# Mutating a minibinder against integration host factor subunit beta

The target is bacterial integration host factor subunit beta.

Target sequence: MIRSELIQKLADENPGLTLPEVERIVDLFFKEIVDRLASGGRVELRGFGAFTTRARDARTGRNPRTGEQVPVSAKRVPYFKPGKEMRERLNADHED

Starting binder sequence: SPELAAELFVILAAIASDSPVERAAGYILFAKLIREEGEEPVRSLFGDDDDEEGQSVFRSLKRIGERAFRRSQ

Predicted structure:
């Protein structure tokens, strides 16, 4: 799990923090990212890309029992939009 | 899932690092994320099937990550 590996790395780099303190910091960090993405916000890696949201189209479905049209609401989903530096780094990468 | 996106963001931050050690760790973690979550949920975070730029980036990351993961064994 990425969370546990980040916790261990921060604990190793910050020996003045207890493990519970490091866990709390990491939890707050992930919560902030999760909350921003869930609200339709943007999280950016300058030059490398950004997480943002995209709308999935609202559409009209049908109730198969009655035939009545019902709305299917638009949904926002997070996605990563690569930046130029990300694409350049990956394109310059080795086949090996 | 905003939680999966947050985990991927942290991995991509490591891959964006100027440190070769952090970049290698990020690539390995990307491969681990695919193994833990499945390929399709991770791939979908790079856009729809017809998003050629996003899908190309996903394929490159997957390839590099698999190689880094194998070397780490």
């Amino acid at each position: 799990m990425i969370r546990s590996e980040l916790i261990q790395k921060l604990a190793d780099e910050n020996p003045g923090l207890t493990l519970p303190e490091v866990e709390r910091i990491v939890d707050l960090f992930f919560k902030e990212i999760v909350d921003r993405l869930a609200s339709g916000g943007r999280v950016e890696l300058r030059g490398f890309g950004a997480f943002t949201t995209r709308a999935r189209d609202a559409r009209t479905g049908r109730n198969p029992r009655t035939g009545e049209q019902v709305p299917v609401s638009a949904k926002r989903v997070p996605y990563f939009k690569p930046g130029k530096e990300m694409r350049e780094r990956l394109n310059a990468d080795h086949e090996d | 899932s905003p939680e999966l996106a947050a985990e991927l963001f942290v991995i991509l931050a490591a891959i964006a690092s100027d440190s070769p050690v952090e970049r290698a760790a990020g690539y390995i973690l990307f491969a681990k994320l695919i193994r833990e979550e499945g390929e399709e949920p991770v791939r979908s975070l790079f856009g729809d099937d017809d998003d050629e730029e996003g899908q190309s980036v996903f394929r490159s990351l997957k390839r590099i990550g698999e190689r880094a993961f194998r070397r780490s064994q």

All structures and binding effects described here come from a prediction model, and none has been measured in the laboratory.

Variant 1. The starting design, which is the first parent, receives S to Y at position 1. Predicted binding is reduced. The serine only grazes target P78, and with tyrosine the model cannot place the binder reliably, so there are no new contacts to explain the loss. The parent stays.

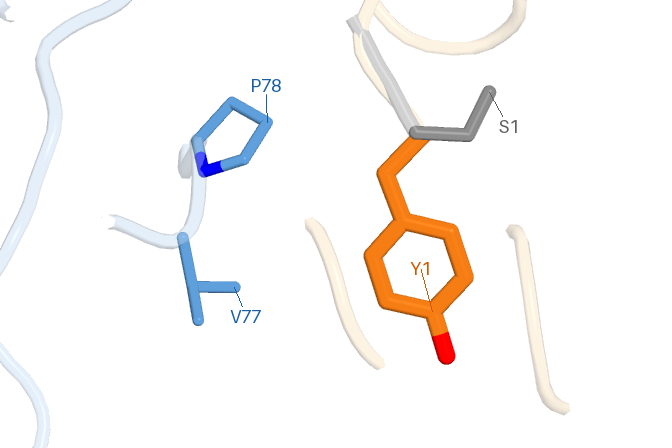
S to Y at position 1, with the old side chain in gray, the new one in orange, and target V77 and P78 in blue. These views use one predicted model apiece and draw its polar contacts as dashes; only those that persist from model to model count as bonds in the text.

Variant 2. The mutations are L to I at position 8, F to L at 9, R to P at 63 and R to E at 71. This variant scores far below the parent and has no dependable bound structure. Leucine may fail to replace binder F9's ring among target I33, V43, L45 and F51, and proline may disrupt helix 4, but neither change is tested alone.

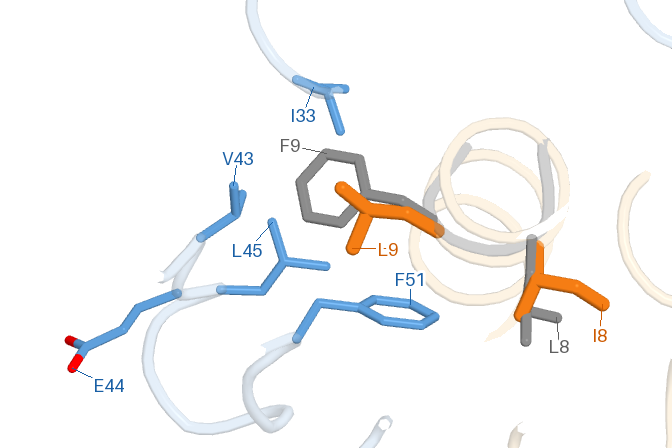
F to L at position 9 and L to I at 8, with target I33, V43, L45 and F51.

Variant 3. Combining V to L at position 10, S to H at 17 and L to F at 29 improves predicted binding. Binder L10 still meets target I2, F29 and F30, and the binder's own F29 stays against target I2 and E5. Position 17 gains a backbone hydrogen bond to target R89, which may help offset a lost salt bridge between binder K32 and target E5. The variant becomes the parent.

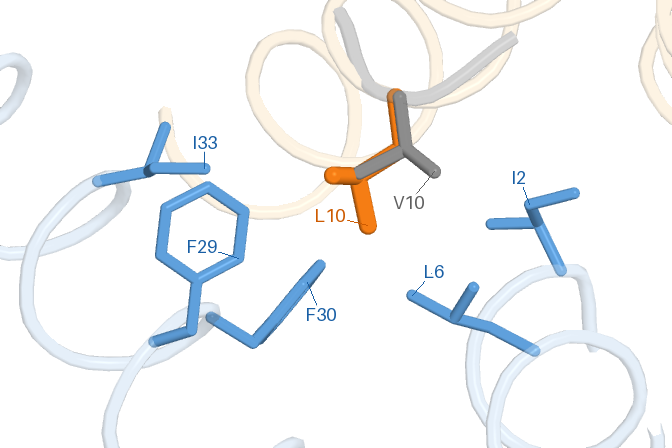
V to L at position 10, with target I2, F29 and F30.

Variant 4. This one carries S to L at position 1, E to V at 7, A to Y at 16 and F to I at 29. It is a much poorer predicted binder, with no reliable placement on the target. In the parent, A16 lies against target F48 while its backbone bonds to target R89. Tyrosine may crowd that spot, though the other mutations could also be responsible.

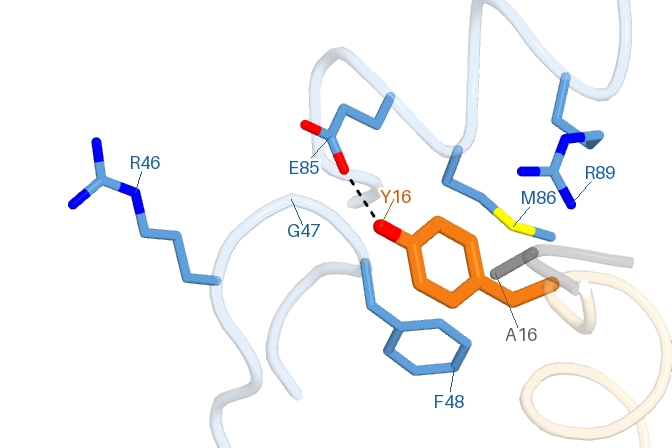
A to Y at position 16, with target F48, M86 and R89.

Variant 5. With P to L at position 2, E to M at 3, L to A at 10 and L to M at 45, the design is predicted to bind more tightly. Where proline met only target A38, leucine also covers V34 and L37. Binder M3 shifts from target V34 to F30, and binder M45 adds target P78. This wider nonpolar coverage plausibly outweighs position 10's lost contact with target I2. All four mutations carry forward.

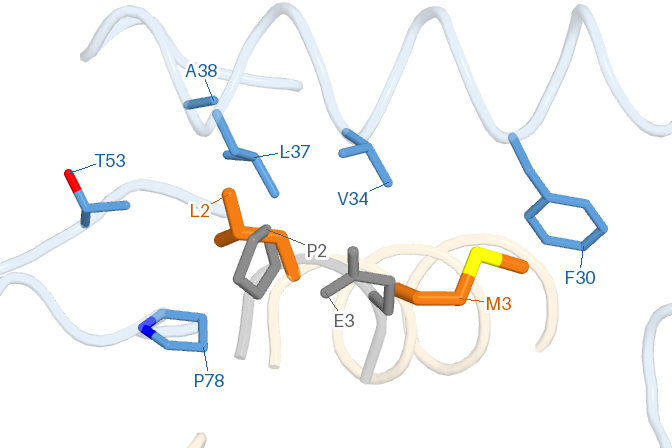
P to L at position 2 and E to M at 3, with target F30, V34, L37 and A38.

Variant 6. Next come L to V at position 12, M to Y at 45 and R to Y at 67, which together score below the parent. Valine touches more of the target, adding its L45 and F51, and binder position 45 keeps its partners. However, binder Y67 gives up the arginine's hydrogen bonds to the backbone of target H94 and D96, a possible source of the decline.

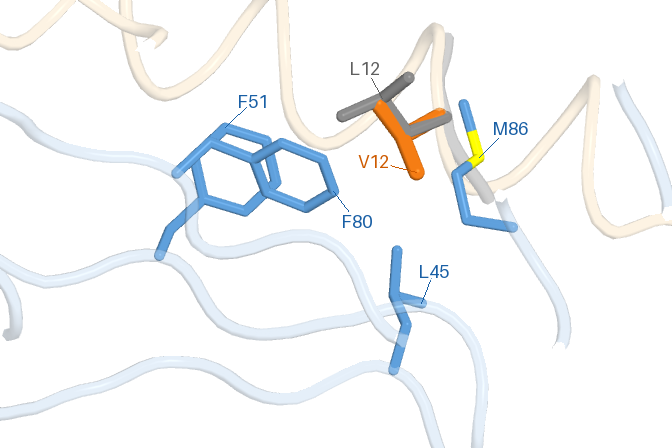
L to V at position 12, with target L45, F51, F80 and M86.

Variant 7. Helix 1 takes L to F at position 8, L to W at 12 and A to Y at 16. Predicted binding is sharply reduced, and the model finds no trustworthy complex. The parent's side chains already rest on target F51, F80, M86 and F48, so there may be too little room for all these rings.

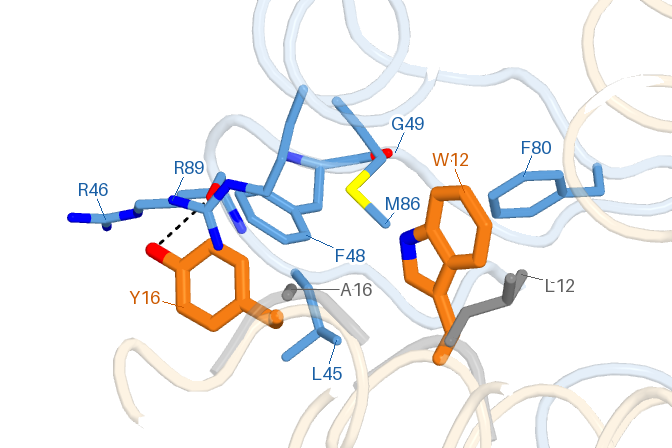
L to W at position 12 and A to Y at 16, with target F48, F80, M86 and R89.

Variant 8. Changing I to V at position 11 and I to L at 64 leaves predicted binding essentially unchanged. Position 11 still touches target I2, and position 64 still touches target L90, D93 and H94, as one might expect from swaps between similar aliphatic residues. Neither mutation is kept.

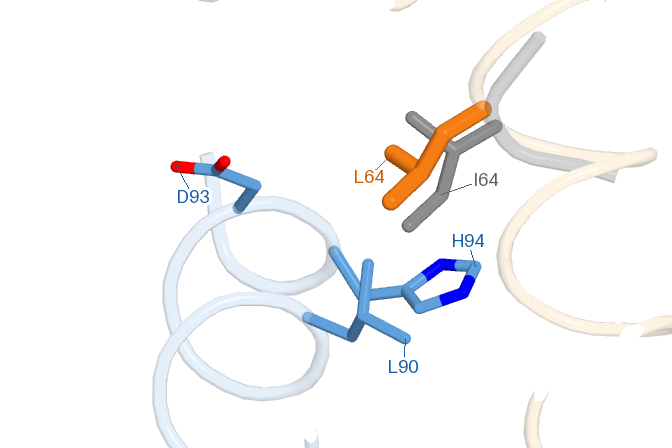
I to L at position 64, with target L90, D93 and H94.

Variant 9. The mutations are E to Y at position 7, A to W at 16, F to Y at 46 and E to D at 53. The variant is predicted to bind far more weakly. Tryptophan reaches beyond target F48 to G47, E85 and M86, but binder D53 loses the glutamate's salt bridge to target R87, and binder I11 leaves target I2. Bulky residues may be gaining contacts at the expense of the surrounding fit.

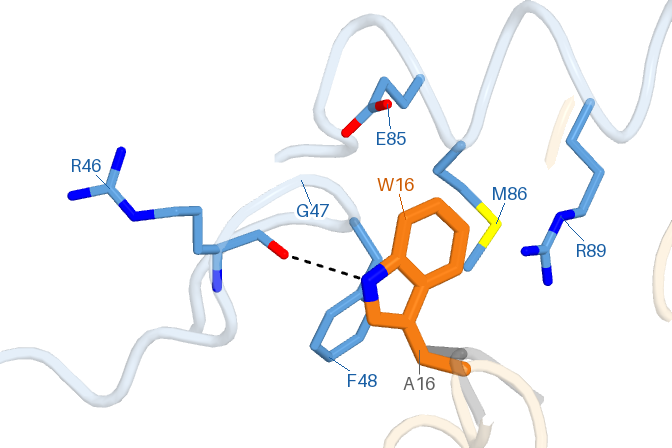
A to W at position 16, with target G47, F48, E85, M86 and R89.

Variant 10. Pairing L to F at position 2 with L to Y at 8 gives a poorer predicted binder. Binder F2 keeps the leucine's partners and adds target T53 and P78, while binder Y8 remains on target F51. The contacts do not explain the drop, and touching more of the target is evidently no guarantee of a gain.

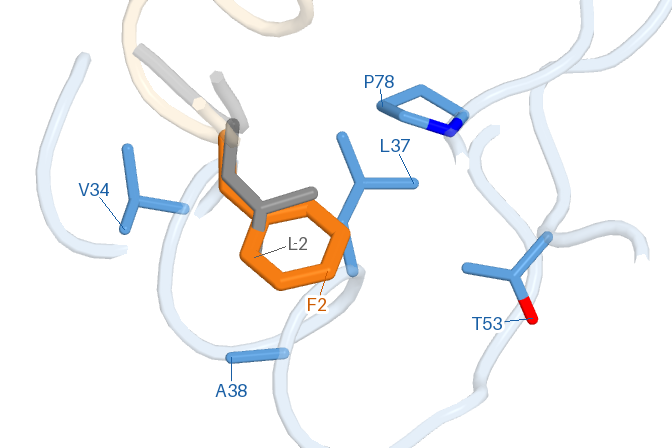
L to F at position 2, with target V34, L37, A38, T53 and P78.

Variant 11. A single mutation, S to L at position 1, scores below the parent. Leucine settles against target V77 and P78, where serine made only a glancing contact. Since tyrosine also lost ground here, this end of the binder may prefer a small or polar residue.

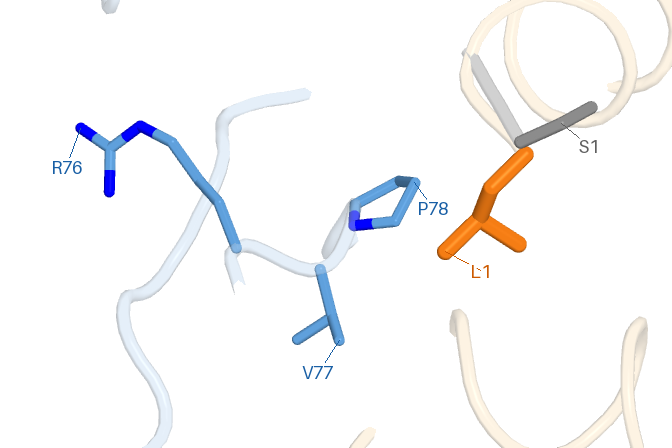
S to L at position 1, with target R76, V77 and P78.

Variant 12. Another single mutation, A to L at position 14, scores above the parent. Alanine had no lasting contact, and leucine only brushes target K9. However, binder A25 and F29 now also meet that lysine, and binder E7 reaches target F30. The benefit may therefore be indirect, through a shift in how helices 1 and 2 sit. This is the new parent.

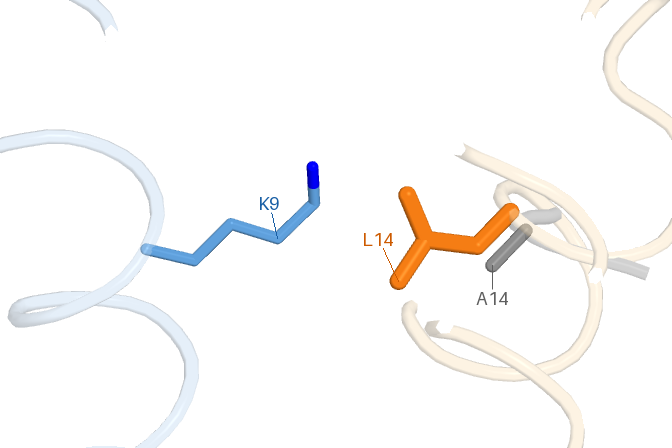
A to L at position 14, with target K9.

Variant 13. Here I to V at position 11 is joined by A to R at 24, and predicted binding is improved. Valine keeps the contact with target I2, while position 24 has no stable target partner before or after, so the contacts leave the gain unexplained. Valine's part in the neutral variant 8 points tentatively to the arginine. Both mutations are kept.

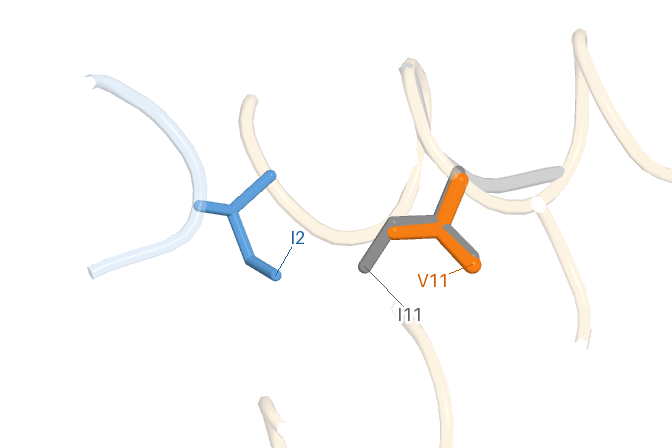
I to V at position 11, with target I2.

Variant 14. This design has L to Y at position 2, L to V at 8, A to W at 16 and R to Y at 23. It scores far below the parent. Binder Y2 and W16 broaden their contacts, but Y23 loses the arginine's salt bridge to target D93 and its contact with target R89. Every variant with a ring at position 16 fares badly, suggesting limited space, although that change never appears alone.

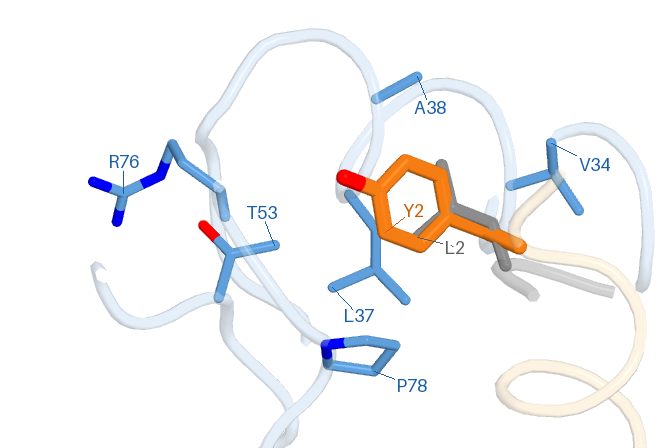
L to Y at position 2, with target V34, L37, A38, T53 and P78.

Variant 15. With V to A at position 21 and I to L at 64, the variant scores about level with the parent, which is retained. Position 21 makes no persistent target contact in either form, and leucine again matches isoleucine against target L90, D93 and H94. Position 64 appears to accept either isomer.

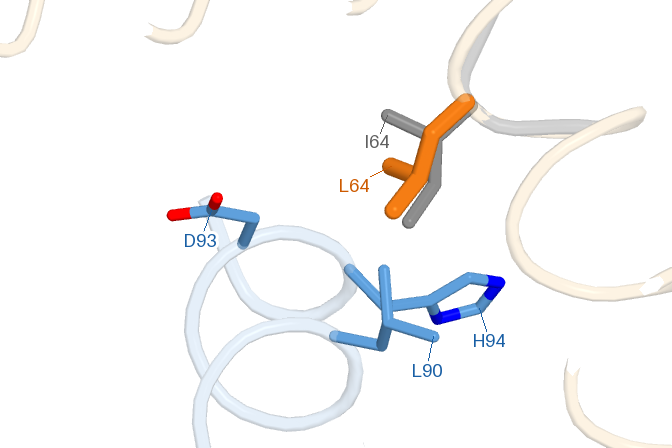
I to L at position 64, beside target L90, D93 and H94.

Variant 16. Mutating Y to K at position 27 and I to W at 64 greatly reduces predicted binding. Lysine loses the tyrosine's packing against target L90 and its hydrogen bond to target D93. Tryptophan trades target H94 for R89, and binder R23's salt bridge to D93 disappears. Either mutation could be disturbing this cluster of nonpolar and polar contacts.

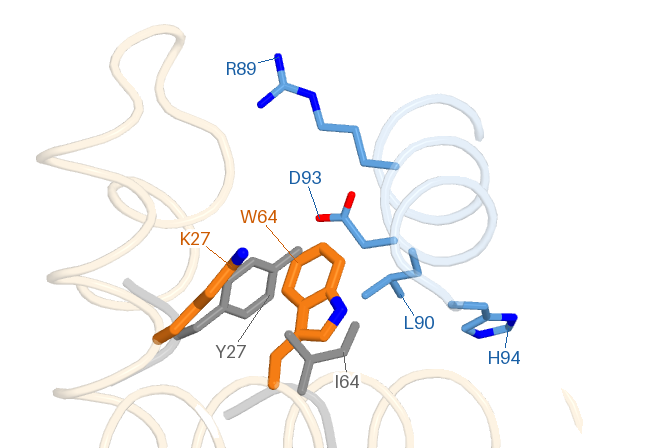
I to W at position 64 and Y to K at 27, with target R89, L90, D93 and H94.

Variant 17. Two reversions, F to L at position 29 and M to L at 45, yield a poorer predicted binder. Binder L29 keeps target I2 and E5 but misses L6 and K9, which the ring reached. Binder L45 keeps its backbone hydrogen bond with target F80 but loses target F51. Leucine may lack the necessary reach at one or both sites.

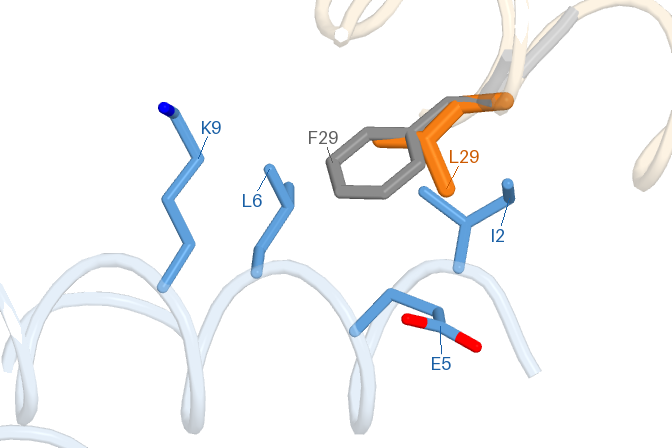
F to L at position 29, with target I2, E5, L6 and K9.

Variant 18. The mutations are A to V at position 10, H to S at 17, F to L at 29 and R to A at 63. The result is predicted to bind much more weakly. Position 29 again loses target L6 and K9, while serine preserves the backbone bond to target R89. Valine adds target I2 and F30, yet neighboring binder F9, L12 and A13 all shed contacts, hinting that helix 1 sits less snugly.

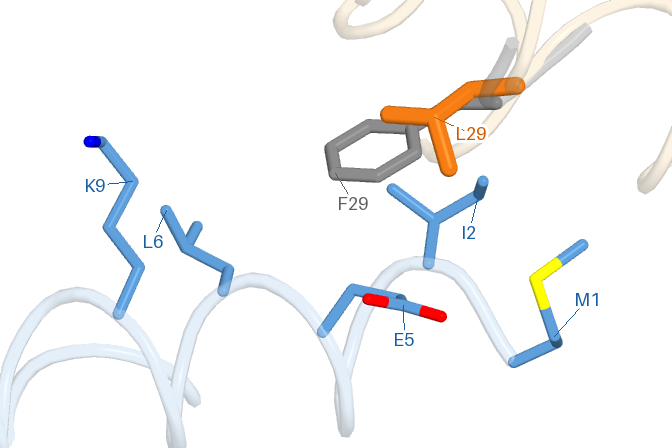
F to L at position 29, with target M1, I2, E5, L6 and K9.

Variant 19. This variant combines F to M at position 9, F to L at 29, M to L at 45 and R to E at 71. Predicted binding is greatly reduced. The losses of variant 17 recur, and binder M9 also misses target F29 and E44. Since position 71 has no stable target contact here, losing the ring at position 9 is the likelier cause of the steeper fall.

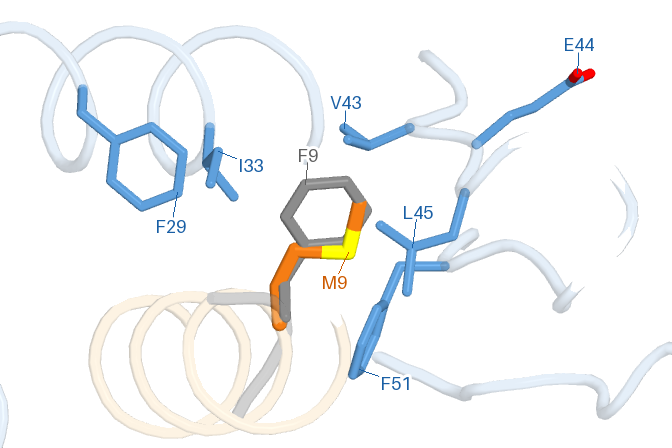
F to M at position 9, with target F29, I33, V43, E44, L45 and F51.

The best design is variant 13, a far better predicted binder than the starting design, with a confidently modelled interface. It accumulates the mutations of variants 3, 5, 12 and 13, leaving L2, M3, A10, V11, L14, H17, R24, F29 and M45 as its new residues.

Final binder sequence: SLMLAAELFAVLALIAHDSPVERRAGYIFFAKLIREEGEEPVRSMFGDDDDEEGQSVFRSLKRIGERAFRRSQ

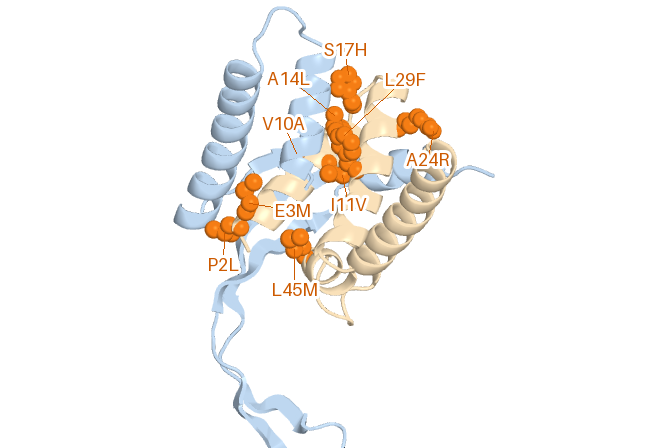
The final complex, with the target in pale blue, the binder in pale orange, and side chains that differ from the start as orange spheres.

For this target, the predictions favor a nonpolar face on binder helix 1, centered on a phenylalanine at position 9 that lies among target F29, I33, V43, L45 and F51. Around it they favor leucine at binder positions 2, 8, 12 and 14, methionine at 3 and alanine at 10 and 16. Of these, only L14 is tested alone, and position 10 shows no simple trend with size. Beyond that helix, they favor phenylalanine at 29 to span target I2, E5, L6 and K9, and methionine at 45 to reach target F51 and P78.

Near target L90 and D93, the preferred binder residues are tyrosine at 27 for packing and a hydrogen bond, arginine at 23 for a salt bridge, and isoleucine or leucine at 64. Backbone hydrogen bonds to target F80 and R89 complete the modelled fit. The predictions argue against large hydrophobic residues at binder position 1 and, on the evidence of combined mutations, against aromatic rings at 2, 8, 12, 16 and 64 or the removal of those at 9, 27 and 29.